# Designing a minibinder for isopentenyl-diphosphate Delta-isomerase

This site on isopentenyl-diphosphate Delta-isomerase from Actinomycetes mixes nonpolar side chains with acidic ones. A binder has to cover oily surface without cutting nearby charges off from water or a partner. Every structure and outcome here is a model's prediction, not an experimental measurement.

Target sequence: MTSCAAQPDPAAADPHAVPQTSEQGGTRDGHRDAEEVVVLLAEDGTPAGTEPKATVHRHQNEGTPLHLAFSCHVYGPDGRFLLTRRALAKKTFPGVWTNGFCGHPGVEETPAEAVGRRAVQELGVPVHSVEPVLPDFRYRAVDAAGVEENEICPVFRAQTDGDPAPVWDEVAEWEWVQVADLTAALAAVPAAFSPWLAQQWRQGAFEGR

Starting binder, 75 residues: MTREELRRRIRELVRELAGGDEEAFAAVLPKVRSTIMWVHARHPEDVLGLSDEGLRKFVRLFFSVKLGQWERARQ

Predicted structure:
Amino acid sequence: MTSCAAQPDPAAADPHAVPQTSEQGGTRDGHRDAEEVVVLLAEDGTPAGTEPKATVHRHQNEGTPLHLAFSCHVYGPDGRFLLTRRALAKKTFPGVWTNGFCGHPGVEETPAEAVGRRAVQELGVPVHSVEPVLPDFRYRAVDAAGVEENEICPVFRAQTDGDPAPVWDEVAEWEWVQVADLTAALAAVPAAFSPWLAQQWRQGAFEGR
Amino acid sequence: MTREELRRRIRELVRELAGGDEEAFAAVLPKVRSTIMWVHARHPEDVLGLSDEGLRKFVRLFFSVKLGQWERARQ
């Protein structure tokens, strides 16, 4: 079993625990999320401006504006799925088990280009064979702290040739799992996973796998 | 089922699937326990009716590579 977590996640071990980690966001490439923008969308999916990534996610009472994202399922050489646990530093759904990674395309960046960039930024390894799985996926969800996600979020699958070396502020833990075991677990306890992963599964994201 | 009963059931299932592999038991137990107890705290109905088989499917997920290798060796 290959399992490489950057460090234990105290909030994930005790859902009532208040995280004691620093509020500063950091990445290994030196970029700050506050300088990155996301593409806002009208309800019909057409571009409607931009907003700083650092401020786009709001409490459900105010509402997060609809924006462009992507979700990526990562597979290893023998077809196993990369299951990840989101770091406590993530602004939405900290400590939650989910797919390989998600992200936000920039203004002049296609979702497929963004997949390649975020794989290196979050997982520390490149991906290849990027293919759409659910090109029309969109969702809205609210995490335990009331923070809302509201995204048009095409879903891709991609392959990597080795174990991830994730950045501590993006991924807390990871596991290679067989797809059959994942889909059985999703069917049994969907609430144990990110709502977008459960919805992607229900929409056929694992068909043929 | 009570919170303490659920915690005991989780430990028993992780022990069963780990067998004598103490390293696997120690690595997997906190992942499963933290996750399921979190769901119980927020959505108790999602785990109160969860059968032994359902909970085992979730625990099995964290032994997926090891158990898959074992099953192939038997075939």

The binder meets the target mainly through its helices 2 and 4. Each variant is made from the running best and compared with it. All swaps are in the binder, and residues numbered above 75 always belong to the target.

## Helix 4 and the nonpolar patch

How should F58Q+L61F rank against the starting design in predicted binding?

Result: Above it, and it becomes the running best. Both swaps are in helix 4. F61 lies against the same target residues as L61 did: L83, V177, D181, L182, A185 and F193. Q58 touches V189, where F58 touched A192 and F193. The binder also shifts, gaining contacts from W38 to G95, H43 to A191 and F62 to F193, while K31 loses W97 and its salt bridges to E173 and E175. The new seating may account for the gain, but neither swap can be credited alone.

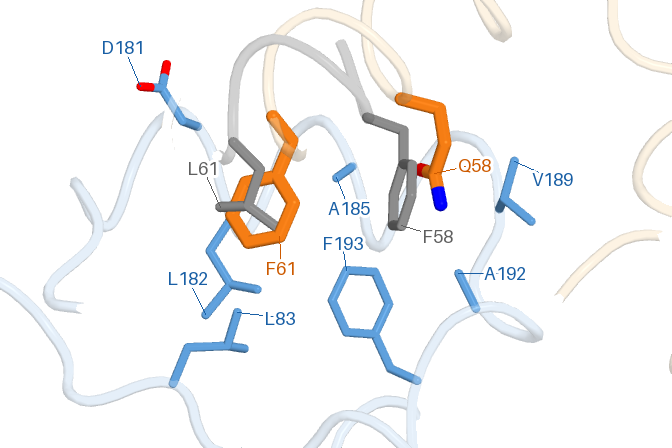
L61F and F58Q near target L83, A185, V189 and F193, with old side chains gray, new ones orange and target residues blue. These views use one predicted model apiece and draw its polar contacts as dashes; the discussion ignores those that don't recur across predictions.

Would K57R+F61I+K66I be a step backward for this binder?

Result: Yes, predicted binding worsens greatly, and no reliable pose emerges. In the running best, K57 touches A188, F61 covers the nonpolar patch, and K66 rests on W97 while pairing with E173. Isoleucine cannot form that salt bridge, and its branch near the backbone may fit poorly at 61, but these effects cannot be separated.

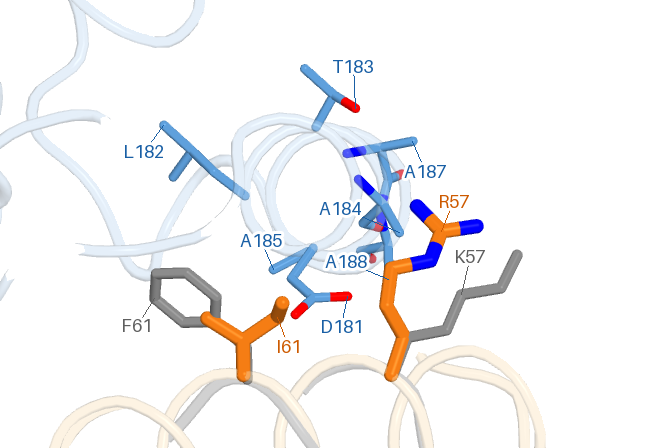
F61I and K57R laid onto the earlier pose, near target D181, L182, A185 and A188.

Would T35F+G54Y+V65Y be expected to outcompete the running best?

Result: No, it would plausibly lose by a wide margin, and its placement is uncertain. T35 in helix 2 and V65 in helix 4 both lie against W97, V65 also meets E175, and G54 grazes A188. All three small residues become large aromatics, so crowding is a likely explanation.

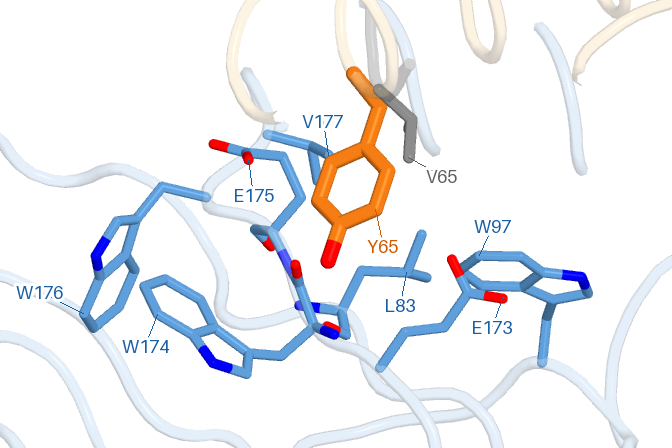
V65Y laid onto the earlier pose, near target L83, W97, E175 and V177.

Should F61Q+V65L be considered a predicted gain-of-binding variant?

Result: No, it loses heavily and has no dependable pose. Glutamine puts a polar amide where F61 covered mostly hydrocarbon, and leucine adds bulk where V65 met W97 and E175. Either could spoil the fit.

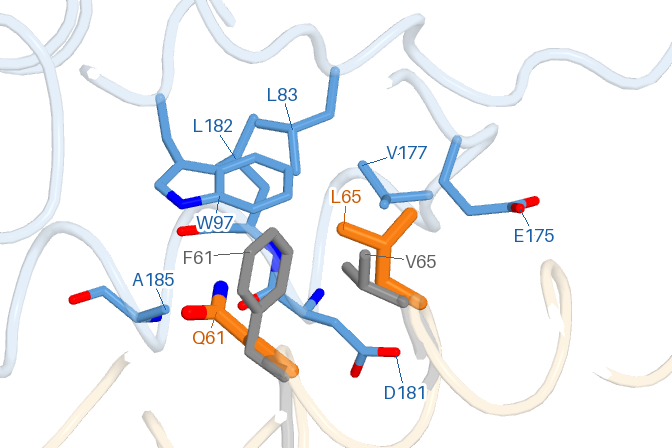
F61Q and V65L laid onto the earlier pose, near target L83, W97, E175, V177 and L182.

## Helix 2 and the adjoining face of helix 4

Where should W38Q rank against the running best in modelled binding?

Result: About level, so it is not kept. W38 in helix 2 lies on G95 and V96, whereas Q38 only brushes R85. Elsewhere, F62 picks up A192. Losing so large a ring at no clear cost suggests that this contact contributes little.

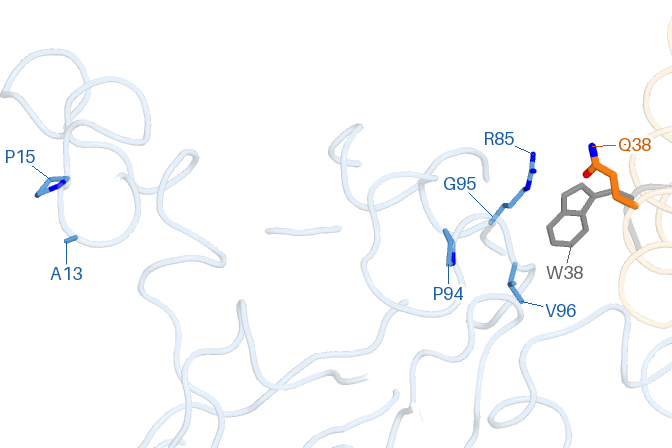
W38Q near target R85, P94, G95 and V96.

Would P30E+K31R+F61E set this binder back?

Result: Yes, predicted binding falls sharply, with no trustworthy pose. P30 and K31 in helix 2 have no lasting target contact in the running best. That makes F61E the likeliest cause, though it is not isolated: it brings a negative charge into a nonpolar patch beside the acidic D181.

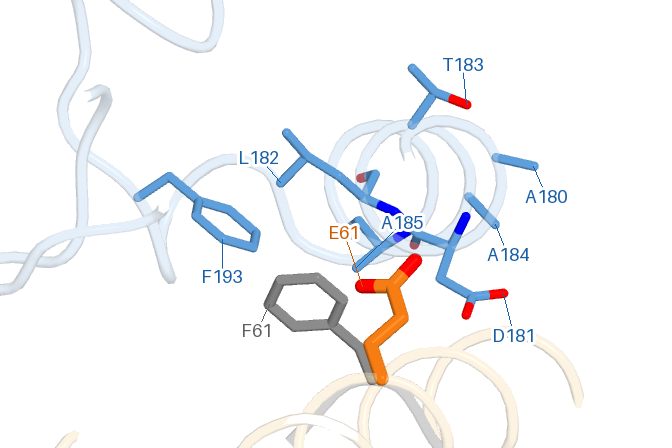
F61E laid onto the earlier pose, near target D181, L182, A185 and F193.

Would F61L+F62M+E71R be predicted to outcompete the running best?

Result: Yes, plausibly it would, and all three helix 4 swaps carry forward. L61 retains the contacts of F61 except L83. M62 keeps W97 but not F193, and position 71 has no stable target contact before or after. R60 gains packing against D181, while W38 loses V96 and Q69 loses packing against E175. These contacts do not explain the gain. Flexible methionine may fit better against W97, or arginine may suit the acidic surroundings from a distance.

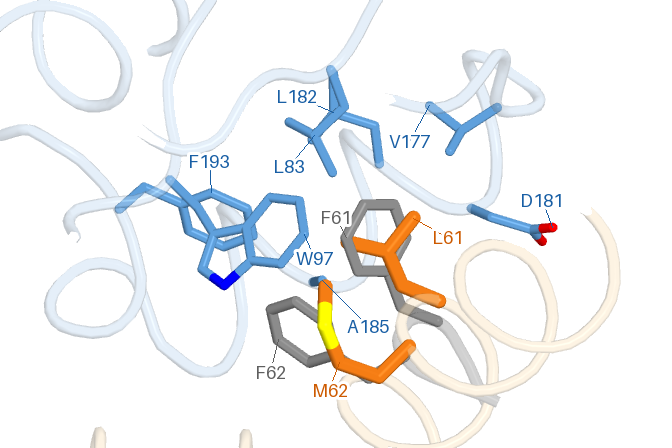
F61L and F62M near target L83, W97, V177, L182 and F193.

Does W38F+K57R count as a predicted gain in binding?

Result: No, it is about neutral and is left behind. F38 gives up the contact W38 made with G95, again at no evident cost. R57 touches A184 and A188 just as K57 did, probably because both offer a hydrocarbon stem to these small side chains.

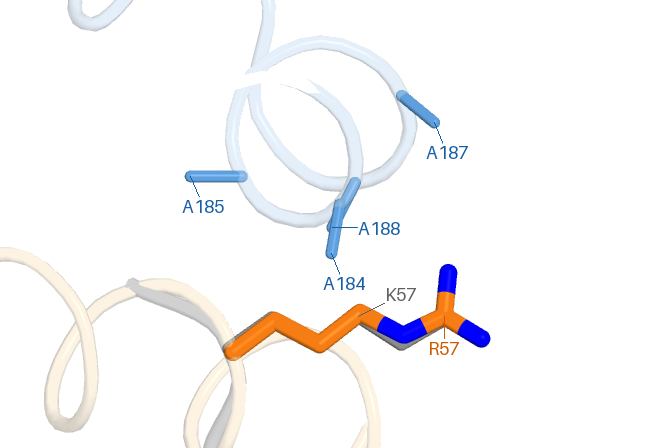
K57R near target A184, A185, A187 and A188.

How should Q58F rank against the running best in predicted binding?

Result: Above it, and the swap is kept. Q58 touched only V189, while F58 reaches both V189 and A192. W38 regains V96, D46 meets A191, and L50 meets A188. A ring plausibly suits this valine and alanine surface better than an amide does. This single swap restores the starting residue, a reminder that F58Q need not have helped just because it belonged to an improved variant.

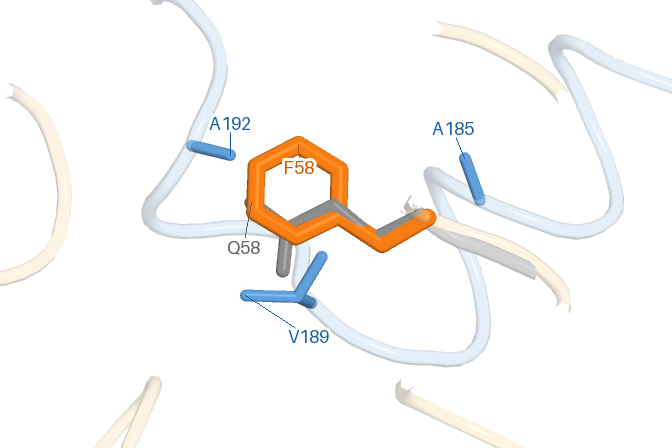
Q58F near target A185, V189 and A192.

## The acidic rim

Would R60Y be a step backward?

Result: No, the prediction is more like standing still, and R60 stays. R60 in helix 4 both leans on D181 and forms a salt bridge with it. Y60 keeps only the packing, and K57 loses A188. The ion pair seems dispensable, perhaps because water competes for both charges.

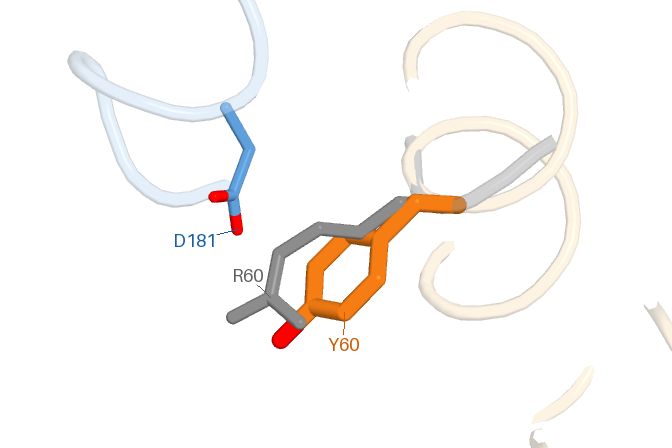
R60Y beside target D181.

Would K66E be expected to beat the running best for the target?

Result: Plausibly not; they look evenly matched, and K66 stays. The swap replaces a salt bridge to E173 with two neighboring negative charges. Meanwhile R72 gains a hydrogen bond to the backbone of W174. That bond may compensate, or water may screen the repulsion.

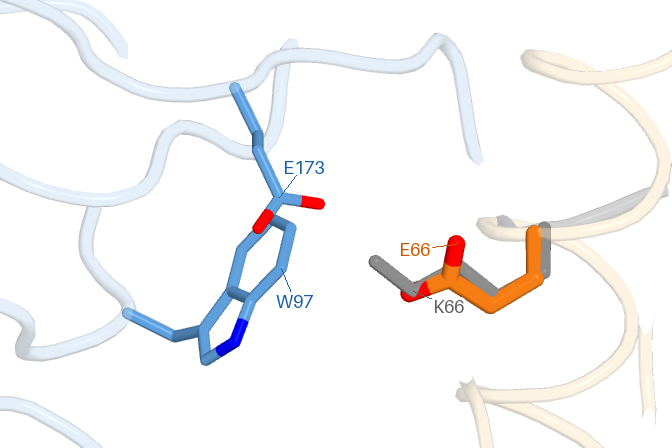
K66E near target W97 and E173.

Should R60K+G68N+Q69M be considered a predicted gain-of-binding variant?

Result: No, binding is roughly neutral, and none of the swaps is kept. K60 preserves the packing and salt bridge with D181. Further along helix 4, N68 rests on E175, which G68 only skimmed. M69 lies against E173 but loses the hydrogen bonds Q69 made to E173, E175 and the W174 backbone. K57 also loses A188. The polar network appears replaceable, although gains and losses could be cancelling.

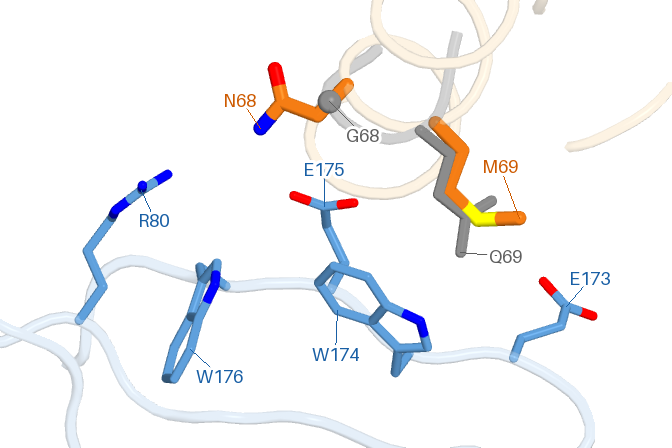
Q69M and G68N near target E173, W174, E175 and W176.

Where should K57H+Q69L rank in computed binding?

Result: About level with the running best, which stays unchanged. H57 keeps A184 but loses A188. L69 gives up the hydrogen bonds of Q69 and makes only glancing contact with E173 and E175. R72 bonds to the W174 backbone, and K66 comes close to the like-charged R85. Both swapped positions seem tolerant.

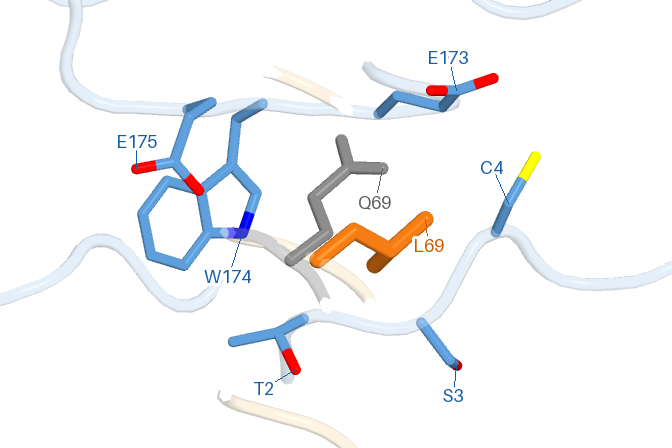
Q69L near target E173, W174 and E175.

## The target-facing side of helix 4

Would R60Y+L61P+Q69E be a step backward?

Result: Yes, predicted binding is far worse, and the binder has no convincing pose. R60Y was tolerated alone, which points toward the other swaps. Proline lacks the backbone NH a helix needs and removes the leucine that covered V177, D181, L182, A185 and F193. E69 also puts an acid where Q69 bonded to E173 and E175.

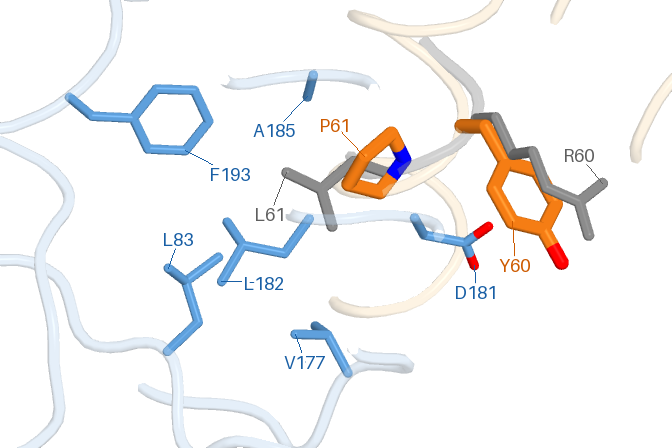
L61P and R60Y laid onto the earlier pose, near target V177, D181, L182 and F193.

Would V65K be predicted to outcompete the running best?

Result: No, it would plausibly lose by a long way. V65 sits against W97 and E175, but K65 finds no consistent contact, despite the acid there. The binder shifts: K31 pairs with E175, S34 hydrogen-bonds to R85 and T35 to W97, while L50 loses A188, F58 loses V189 and R60 loses its salt bridge to D181. This single swap suggests that the spot suits a compact nonpolar side chain, and that new polar contacts do not repay the disruption.

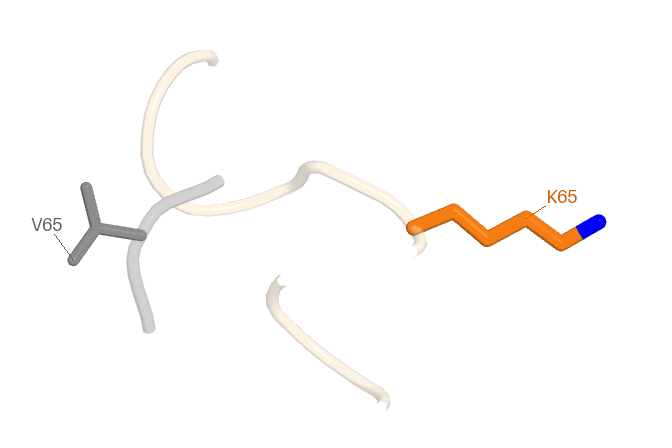
V65K with the old binder laid onto the new pose, where no target residue is close enough to draw.

Does L61V+V65E qualify as a predicted gain-of-binding variant?

Result: No, it loses a great deal. The shorter V61 keeps V177 and D181 but no longer reaches L182, A185 or F193. E65 leaves W97 and E175 for R80. In the shifted pose, K31 forms salt bridges with target D14, E173 and E175, while W38 loses V96, H43 loses A191 and K66 loses its pairing with E173. Again, added ion pairs do not appear to replace nonpolar packing.

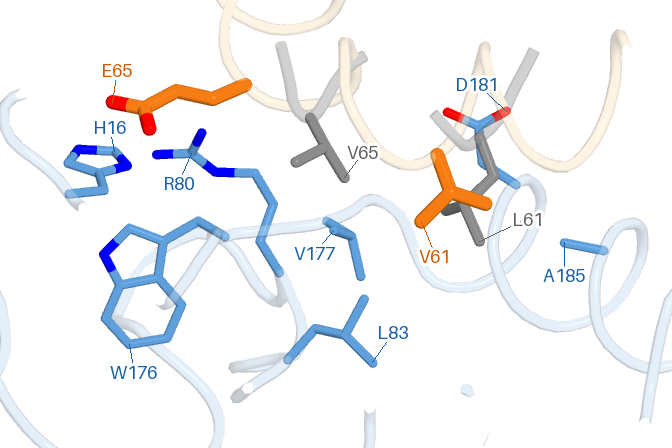
L61V and V65E near target R80, V177, D181 and A185.

How should Q69H rank against the running best in predicted binding?

Result: Roughly level, so Q69 stays. H69 keeps the hydrogen bond from its own backbone to E175 but loses those to E173 and the W174 backbone, which R72 now engages instead. With only one swap made, this is the clearest sign that the glutamine side chain is not essential.

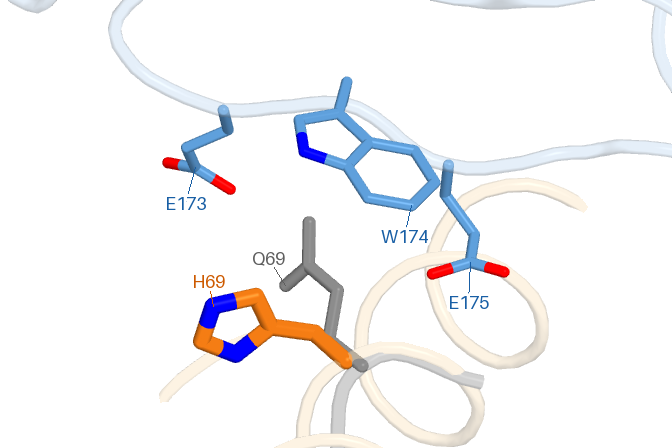
Q69H near target E173, W174 and E175.

Would F58K+K66Y+Q69R set this binder back?

Result: Yes, predicted binding drops steeply, and no pose can be trusted. K58 puts a charge where F58 covered V189 and A192. Y66 cannot keep the salt bridge to E173, and R69 alters the hydrogen-bonding group beside it. Since positions 66 and 69 tolerated other swaps, F58K is the leading suspect, though it is not tested alone.

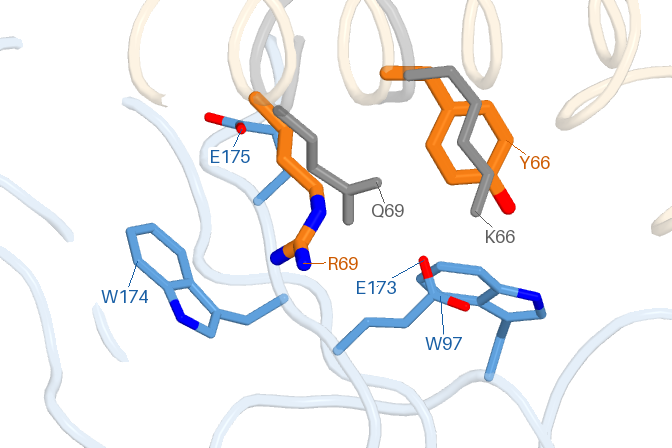
Q69R and K66Y laid onto the earlier pose, near target W97, E173, W174 and E175.

## The interface as a whole

The overall best is the design reached with Q58F: MTREELRRRIRELVRELAGGDEEAFAAVLPKVRSTIMWVHARHPEDVLGLSDEGLRKFVRLMFSVKLGQWRRARQ

It ranks far above the start in predicted binding, with a confidently modelled interface. Positions 58 and 61 have returned to their original residues, so only F62M and E71R differ. They arrived together, and their separate contributions are unknown.

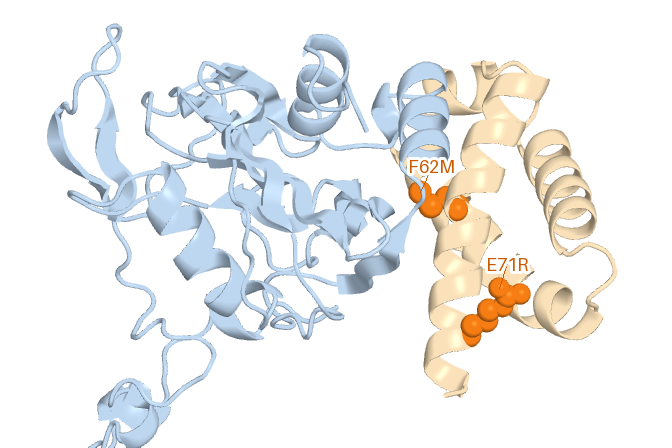
The final complex, with the target pale blue, the binder pale orange and the side chains that differ from the start as orange spheres.

The predictions favor a nonpolar stripe along binder helix 4. Position 58 does better with phenylalanine than glutamine over target V189 and A192. Position 61 suits leucine or phenylalanine against V177, L182, A185 and F193. Every variant with another residue there fares far worse, although each carries other swaps too. Against W97, the favored design places methionine at 62 and valine at 65, and no variant replacing that valine holds up. Binder T35, V39, H43, D46 and L50 extend the contact across W97 and the stretch from A188 to A192.

Binder positions 38, 57, 60, 66 and 69 accept varied side chains with little predicted change, even when salt bridges or hydrogen bonds to the acidic rim are lost. The predictions argue against charge at 58, 61 or 65, proline within helix 4, and crowding the small residues at 35, 54 and 65 with aromatic rings all at once. Above all, they favor preserving the nonpolar fit over adding ion pairs around it.